# Editing a nanobody against a halobacterial output domain

The target is a halobacterial output domain-containing protein from the Natrialbaceae, a family of salt-loving archaea. Its binding site combines helices, strands and connecting loops, with aromatic side chains lying close to charged ones.

The target sequence, which may be one domain of the protein: MDDDRATTDDEIERLRSRPPGHDSDDPYEDVTLETLPDWWAQAVRLFENHNLRPFRPSRFADGELTHEVVDRLERDFDVTIRIAGVDVRYGDDWTVFVDDELVASIPRRRSRDGHTVFERSSAEFESIIRSGVGDQ

The starting nanobody: QVQLAETGGGLVQPGGARTLSCAASESARFPDYRGWYRQAPGKPRELVAEISLDGTTKYGDSLKGRFTISRDNAANTVNLQMNNLAPEDTALYYCNAVLKVLKLTWIYWGQGTQVTVSS

Co-folded model of the target and the binder:
Amino acid sequence: MDDDRATTDDEIERLRSRPPGHDSDDPYEDVTLETLPDWWAQAVRLFENHNLRPFRPSRFADGELTHEVVDRLERDFDVTIRIAGVDVRYGDDWTVFVDDELVASIPRRRSRDGHTVFERSSAEFESIIRSGVGDQ
Amino acid sequence: QVQLAETGGGLVQPGGARTLSCAASESARFPDYRGWYRQAPGKPRELVAEISLDGTTKYGDSLKGRFTISRDNAANTVNLQMNNLAPEDTALYYCNAVLKVLKLTWIYWGQGTQVTVSS
């Protein structure tokens, strides 16, 4: 973990600690968006601007941010990875594509702490991608 | 959960016209694409029309200018005007919406509305 972002990490940790279903309708009520990382603030504004429910980052089961893992694996394997939810509801699986080929289905849930979590570790996800590349 | 609903399908005479409409629940708006697709029995689903947030449109090659997609921002609907309908236009018509954020893609489809052009 990179400790030079301690203030941003404190804001993130506060959001993580809010219990699901007991928070206000706006988990960012007391948060100045400019104190969040740019990728997070931009997503929050996007969802607000389009009348979507408040954005919450997606993570793998080991806590790694989904988009960071995907970016790394795309570089490592020189592929395009897409994780798509087609008509998803709470508890529905999401579909993983490598270079437009379906390779897996992975479950996604909302944790008790209000986080959005794919129920695979980043290591398990990497194994899925590696296997998908090898079969192509 | 965002849901899409199509209306406007039904039986129509050859040469007739129909307007299909697609609404999204929870007043959701989609920044990338809204579109219409159709699927006739035994054929793959094909693009009919799509419209981006900025109003840019794209149409399927086989439609010969007979169909027009438009966005009604006040109603938060996407509409498909179909003119000069022929039996080959008989299909289940689906609307869709796509949202892409941080390497995740949400794709939403309606249940579809049947358009049947009598011979």
């Amino acid at each position: 973990m990179d400790d030079d972002r301690a203030t941003t990490d404190d804001e993130i940790e506060r959001l993580r600690s809010r219990p699901p279903g007991h928070d206000s309708d706006d988990p960012y009520e007391d948060v100045t968006l400019e104190t969040l990382p740019d990728w997070w603030a931009q997503a929050v504004r996007l969802f607000e601007n389009h009348n979507l429910r408040p954005f919450r980052p997606s993570r793998f089961a080991d806590g790694e941010l989904t988009h960071e893992v995907v970016d790394r694996l795309e570089r490592d394997f020189d592929v395009t990875i897409r994780i798509a939810g087609v008509d998803v509801r709470y508890g529905d699986d999401w579909t993983v594509f490598v270079d437009d080929e379906l390779v897996a289905s992975i479950p996604r849930r909302r944790s008790r702490d209000g986080h959005t979590v794919f129920e695979r570790s980043s290591a398990e996800f990497e194994s899925i991608i590696r296997s998908g590349v090898g079969d192509q | 959960q965002v849901q899409l609903a199509e209306t406007g399908g039904g039986l129509v005479q050859p040469g007739g016209a129909r307007t299909l409409s697609c609404a999204a629940s929870e007043s959701a708006r989609f920044p990338d694409y809204r579109g219409w697709y159709r699927q006739a029995p035994g054929k793959p689903r094909e693009l009919v029309a799509e419209i981006s947030l900025d109003g840019t449109t794209k149409y399927g090659d086989s439609l010969k200018g007979r169909f027009t997609i438009s966005r009604d921002n006040a109603a938060n609907t996407v509409n498909l005007q179909m003119n000069n309908l022929a039996p080959e236009d008989t299909a289940l018509y689906y609307c869709n919406a796509v949202l892409k954020v941080l390497k995740l893609t949400w794709i939403y489809w309606g249940q579809g509305t049947q358009v049947t052009v009598s011979s």

Numbering runs sequentially along each chain, without an antibody numbering scheme. Of the nanobody's three binding loops, CDR3 makes most of the starting contacts, pairing its backbone with target I83, G85 and D87, while CDR1 rests near target H50. All structures and changes in binding described here are computed from predicted interfaces, and none is measured.

## Trial 1: R29L, L53M and T105P

In CDR1, R29 leans on target H50 and shares a backbone hydrogen bond with it, while L53 in CDR2 has no stable partner. T105 in CDR3 lies against target A84 and makes backbone hydrogen bonds to I83 and G85.

The variant comes out far behind the starting baseline in the prediction, with no reliable placement on the target. Proline is a natural suspect, since it lacks the amide hydrogen used in strand pairing, but the three edits cannot be separated.

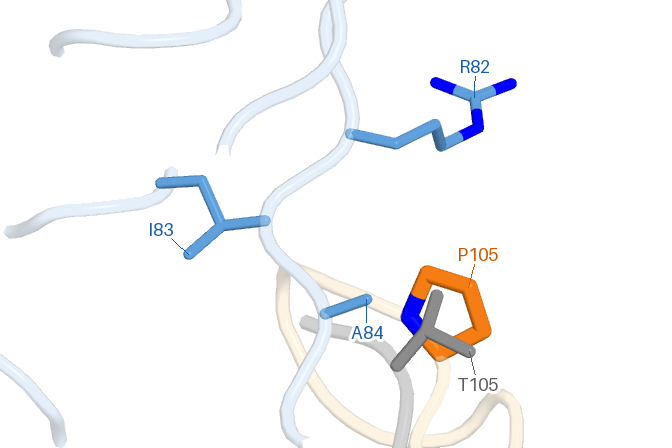
T105P laid onto the earlier pose, with the old side chain gray, the new one orange and target R82, I83 and A84 blue. The close-ups each come from a single predicted structure, whose polar contacts are dashed; the text counts only contacts that most of the models share.

## Trial 2: L53N, L99D and L104W

Besides L53, this trial changes two CDR3 leucines: L99 touches target F47, and L104 nestles among target I83, W94 and F118.

Again the prediction puts the variant far behind, and its binding mode is uncertain. A charge beside F47 or a bulky ring in the hydrophobic pocket could each be responsible.

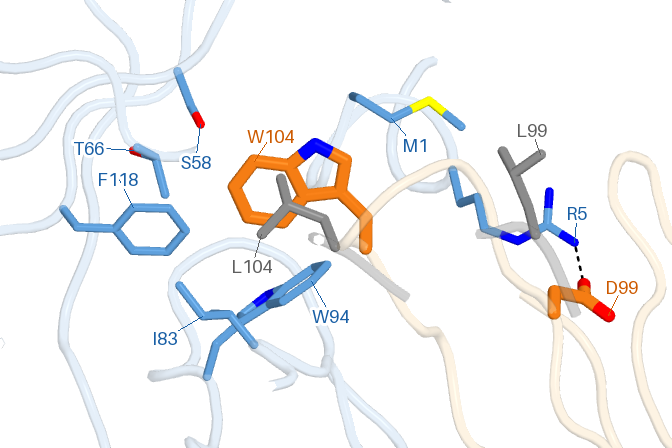
L104W and L99D, with target residues including S58, T66, I83, W94 and F118.

## Trial 3: A28M

A28 in CDR1 only grazes target H50, N51 and L52. With methionine, the design comes out level in the prediction, so the baseline stays.

M28 rests against target H50, whose hydrogen bond to the binder backbone moves from R29 to F30. The loop seems to trade one contact for a comparable one.

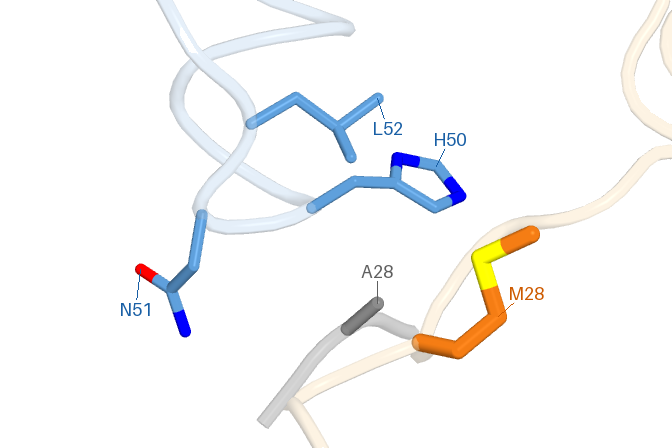
A28M beside target H50, N51 and L52.

## Trial 4: L53K

This time L53, which has no lasting target contact, changes alone. The prediction is a tie, and leucine remains.

Although the nanobody shifts its pose, lysine finds no partner either, which probably explains why the added charge matters so little.

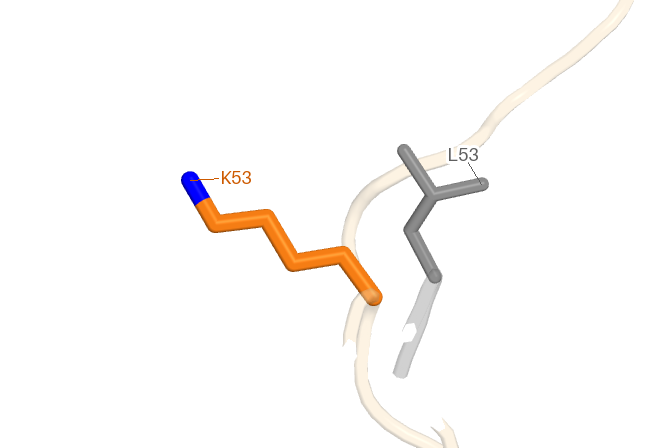
L53K, with the old binder laid onto the new pose and no target residue near enough to draw.

## Trial 5: Y108R

Binder Y108, at the end of CDR3, makes only glancing contact with target D87. The arginine variant comes out ahead in the prediction and becomes the baseline.

The new side chain lies against D87, where a positive charge plausibly suits the acidic neighbor. The gain comes despite the loss of backbone hydrogen bonds from binder S27 and R29 to target N51 and H50.

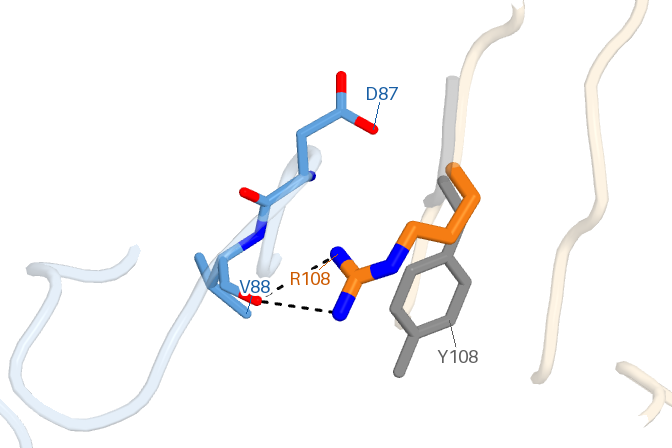
Y108R with target D87 and V88.

## Trial 6: L53F

In the new baseline, binder L53 touches target H50. Phenylalanine lands neither ahead nor behind in the prediction and is not kept.

The ring has no consistent contact with the target, suggesting that the leucine's touch on H50 contributes little.

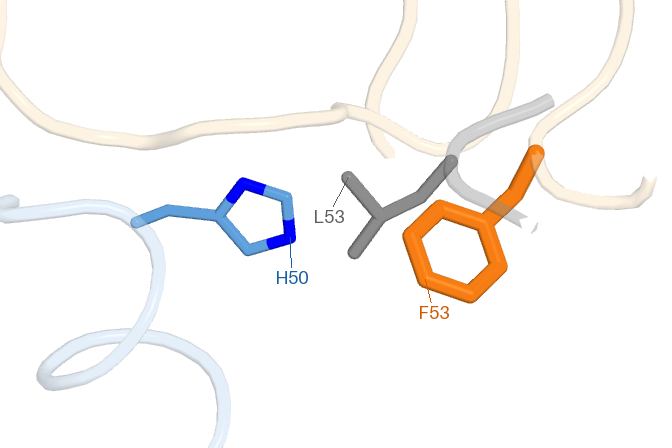
L53F with target H50.

## Trial 7: V101Q

V101 in CDR3 sits against F47 on a target helix. The edit finishes about even in the prediction, leaving valine in place.

Glutamine keeps that contact and also reaches target A43 and L46. The cost of putting a polar amide on a greasy surface may cancel the benefit of covering more of it.

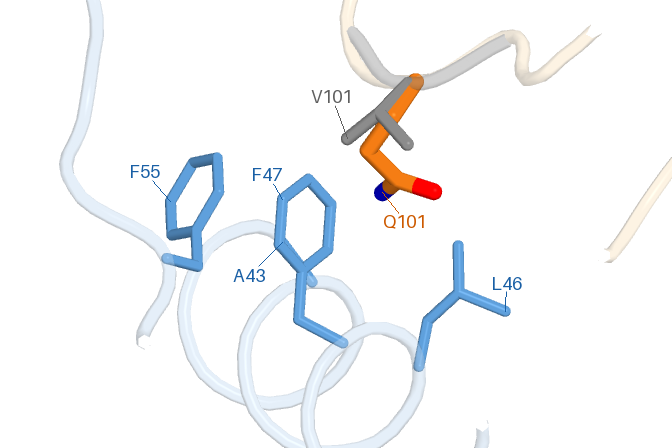
V101Q with target A43, L46, F47 and F55.

## Trial 8: L104Y

Binder L104 occupies the pocket formed by target I83, W94 and F118. Tyrosine comes out behind in the prediction and is dropped.

It retains those neighbors, reaches target T66 and hydrogen-bonds to S58. However, the pose shifts, and binder K103 ends up near the like charge of target R82. Accommodating the larger ring may cost more than its new contacts return.

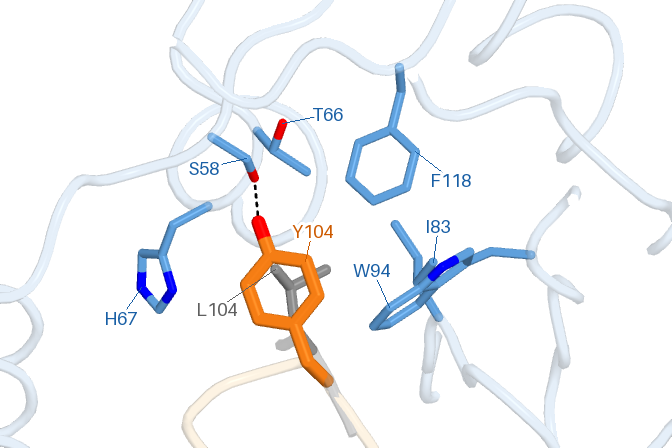
L104Y among target S58, T66, H67, I83, W94 and F118.

## Trial 9: R29T

In this baseline, R29 of CDR1 merely brushes target H50. The prediction shows essentially no change, and the baseline holds.

Threonine skims H50 just as lightly, so arginine's length and charge appear dispensable here.

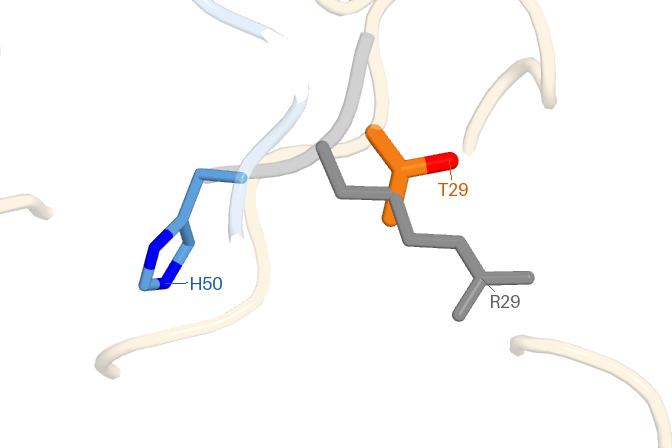
R29T near target H50.

## Trial 10: R34M, T105D and W106Y

R34 in CDR1 has no regular target partner. In CDR3, T105 pairs its backbone with target I83 and G85 and touches A84, while W106 rests on target W94. Together, the edits come out ahead in the prediction, and all three join Y108R in the baseline.

D105 preserves the strand pairing and adds a salt bridge to target R82. Y106 contacts target F47 and W94 and hydrogen-bonds to the target's own R108, while M34 stays out of contact. The new polar interactions are plausible sources of the gain, though no edit is tested alone.

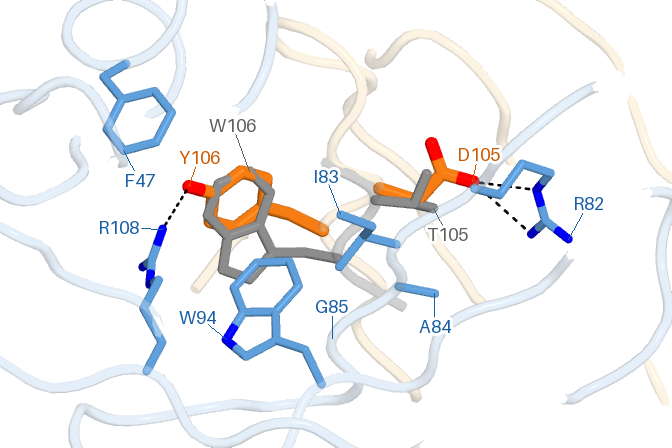
T105D and W106Y with target F47, R82, I83, A84, G85, W94 and R108.

## Trial 11: R108H

The binder's R108 now forms a salt bridge with target D87. Swapping it for histidine leaves the design far behind in the prediction, so arginine stays.

Histidine hardly reaches D87, and binder Q1, E26 and P31 lose contacts too. It is shorter and mostly uncharged at neutral pH. Taken with the earlier tyrosine, this suggests that the position needs a long, positive side chain.

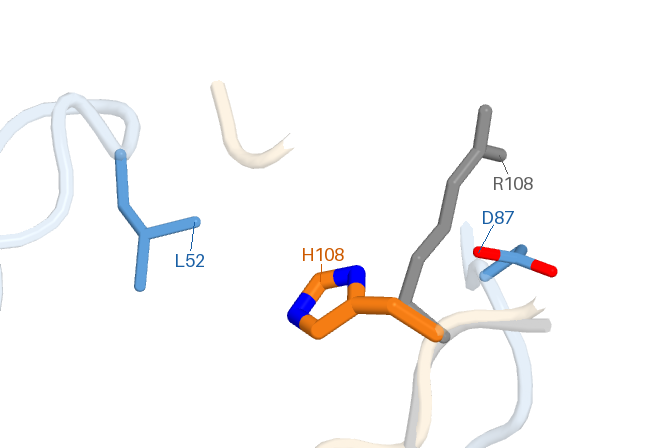
Binder R108H with target L52 and D87.

## Trial 12: F30L, K100H and L102G

F30 in CDR1 and K100 in CDR3 make faint contact with target H50 and L46, respectively. Binder L102 is tucked against target W39, F55 and H67. This combination falls far behind in the prediction and is set aside.

L30 and H100 remain peripheral, but G102 keeps only a trace of contact with H67. Uncovering the aromatic patch and making the loop more flexible is the likeliest explanation, although the other edits may contribute.

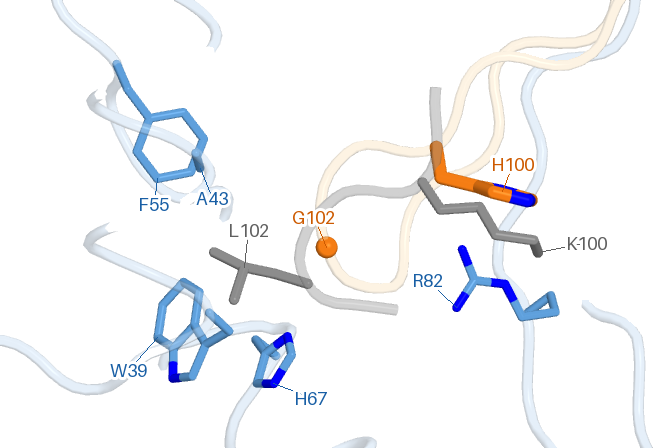
L102G and K100H with target W39, A43, F55, H67 and R82.

## Trial 13: L104Y

The edit from trial 8 returns on the updated baseline, where L104 still sits among target I83, W94 and F118. Once more it comes out behind in the prediction, and leucine is retained.

Tyrosine again reaches target S58 and T66, and its backbone now hydrogen-bonds to R82. Meanwhile, binder Q1, V2 and E26 lose contacts with target D87, H50 and N51. Fitting the ring may loosen the interface elsewhere.

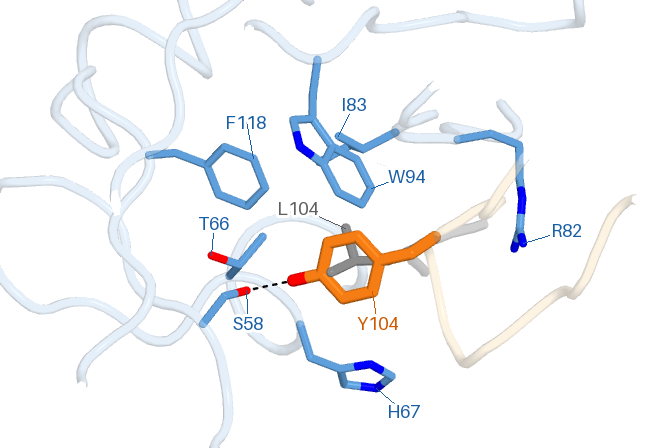
L104Y with target S58, T66, H67, R82, I83, W94 and F118.

## Trial 14: T56S

T56 in CDR2 makes no persistent contact with the target. Serine draws level in the prediction, so the baseline is unchanged.

It finds no partner either, and removing a methyl group outside the interface presumably alters little.

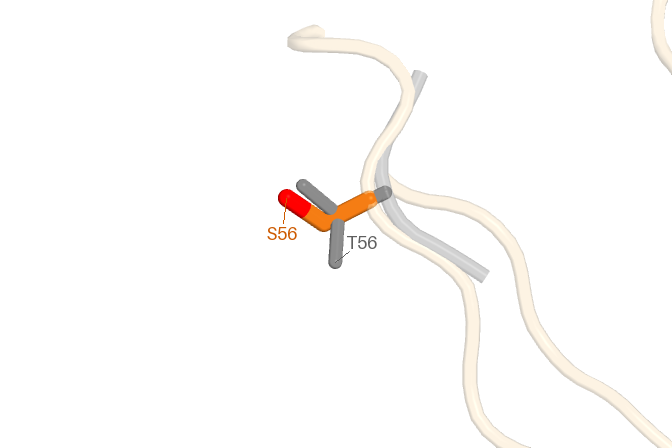
T56S, with no target residue close enough to show.

## Trial 15: L104F

Phenylalanine now replaces the binder leucine held between target I83, W94 and F118. The prediction places it behind the baseline, which stands.

Like tyrosine, it reaches target T66 and gains a backbone hydrogen bond to R82, while binder Q1, V2 and S27 lose contacts. Since phenylalanine has no hydroxyl, the shared problem is probably the ring's size or shape.

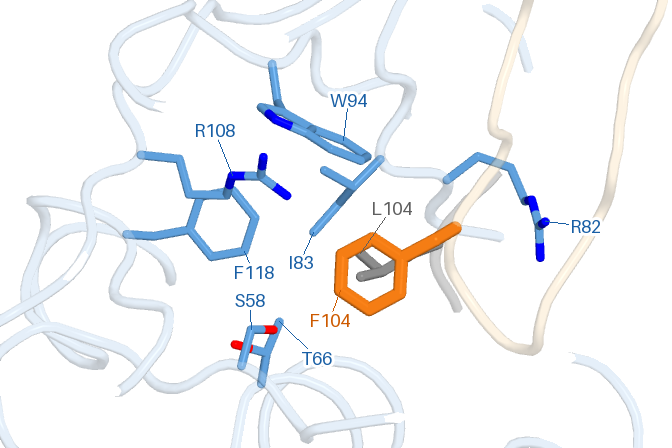
L104F with target S58, T66, R82, I83, W94, R108 and F118.

## Trial 16: E26D, L102K and Y106I

E26 in CDR1 hydrogen-bonds to target N51. In CDR3, L102 covers target W39, F55 and H67, and Y106 engages target F47, W94 and R108. The variant comes out far behind in the prediction and is not carried forward.

No dependable pose emerges, so contacts cannot settle the cause. Lysine may be poorly suited to the aromatic patch, but isoleucine also removes a ring and its hydroxyl, and aspartate shortens the reach toward N51.

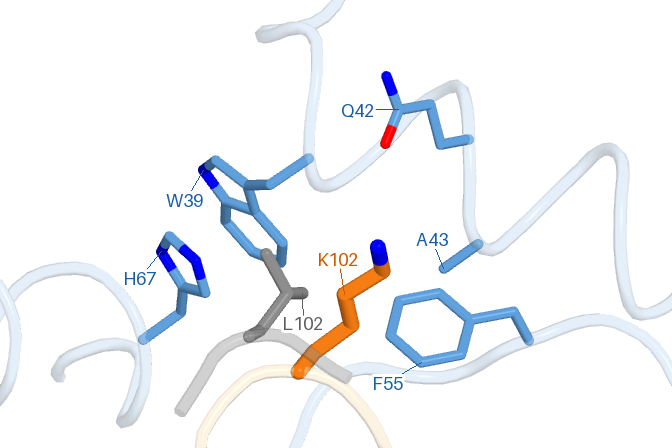
L102K with target W39, Q42, A43, F55 and H67.

## The final design

The best design is the one from trial 10, carrying R34M, T105D, W106Y and Y108R. It comes out far ahead of the start in the prediction, with a confidently modelled interface.

Its sequence: QVQLAETGGGLVQPGGARTLSCAASESARFPDYMGWYRQAPGKPRELVAEISLDGTTKYGDSLKGRFTISRDNAANTVNLQMNNLAPEDTALYYCNAVLKVLKLDYIRWGQGTQVTVSS

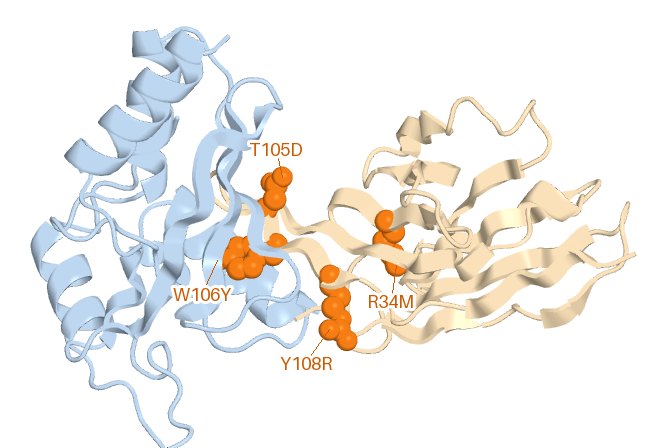
The final complex, with the target pale blue, the binder pale orange and side chains that differ from the start as orange spheres.

## What this target wants from a binder

The predictions favor a CDR3 that pairs with the target's strand, using the backbone of binder positions 105 and 107 to hold target I83, G85 and D87. Alongside it, they favor leucine at 102 against target W39, F55 and H67, and leucine at 104 in the pocket of target I83, W94 and F118.

Complementary charges surround this core. The clearest case is arginine at binder 108, facing target D87. Aspartate at 105, facing target R82, and tyrosine at 106, against target F47 and W94, are favored as part of a combined change. Binder K103 bridges to target D71 and E74, though no trial tests it.

The predictions argue against aromatic rings at binder 104, even when they add contacts, and against giving up arginine at 108. Proline at 105, aspartate at 99, and glycine or lysine at 102 also look risky, but each appears only alongside other edits. The single edits tried at 28, 29, 53, 56 and 101 make little difference to predicted binding.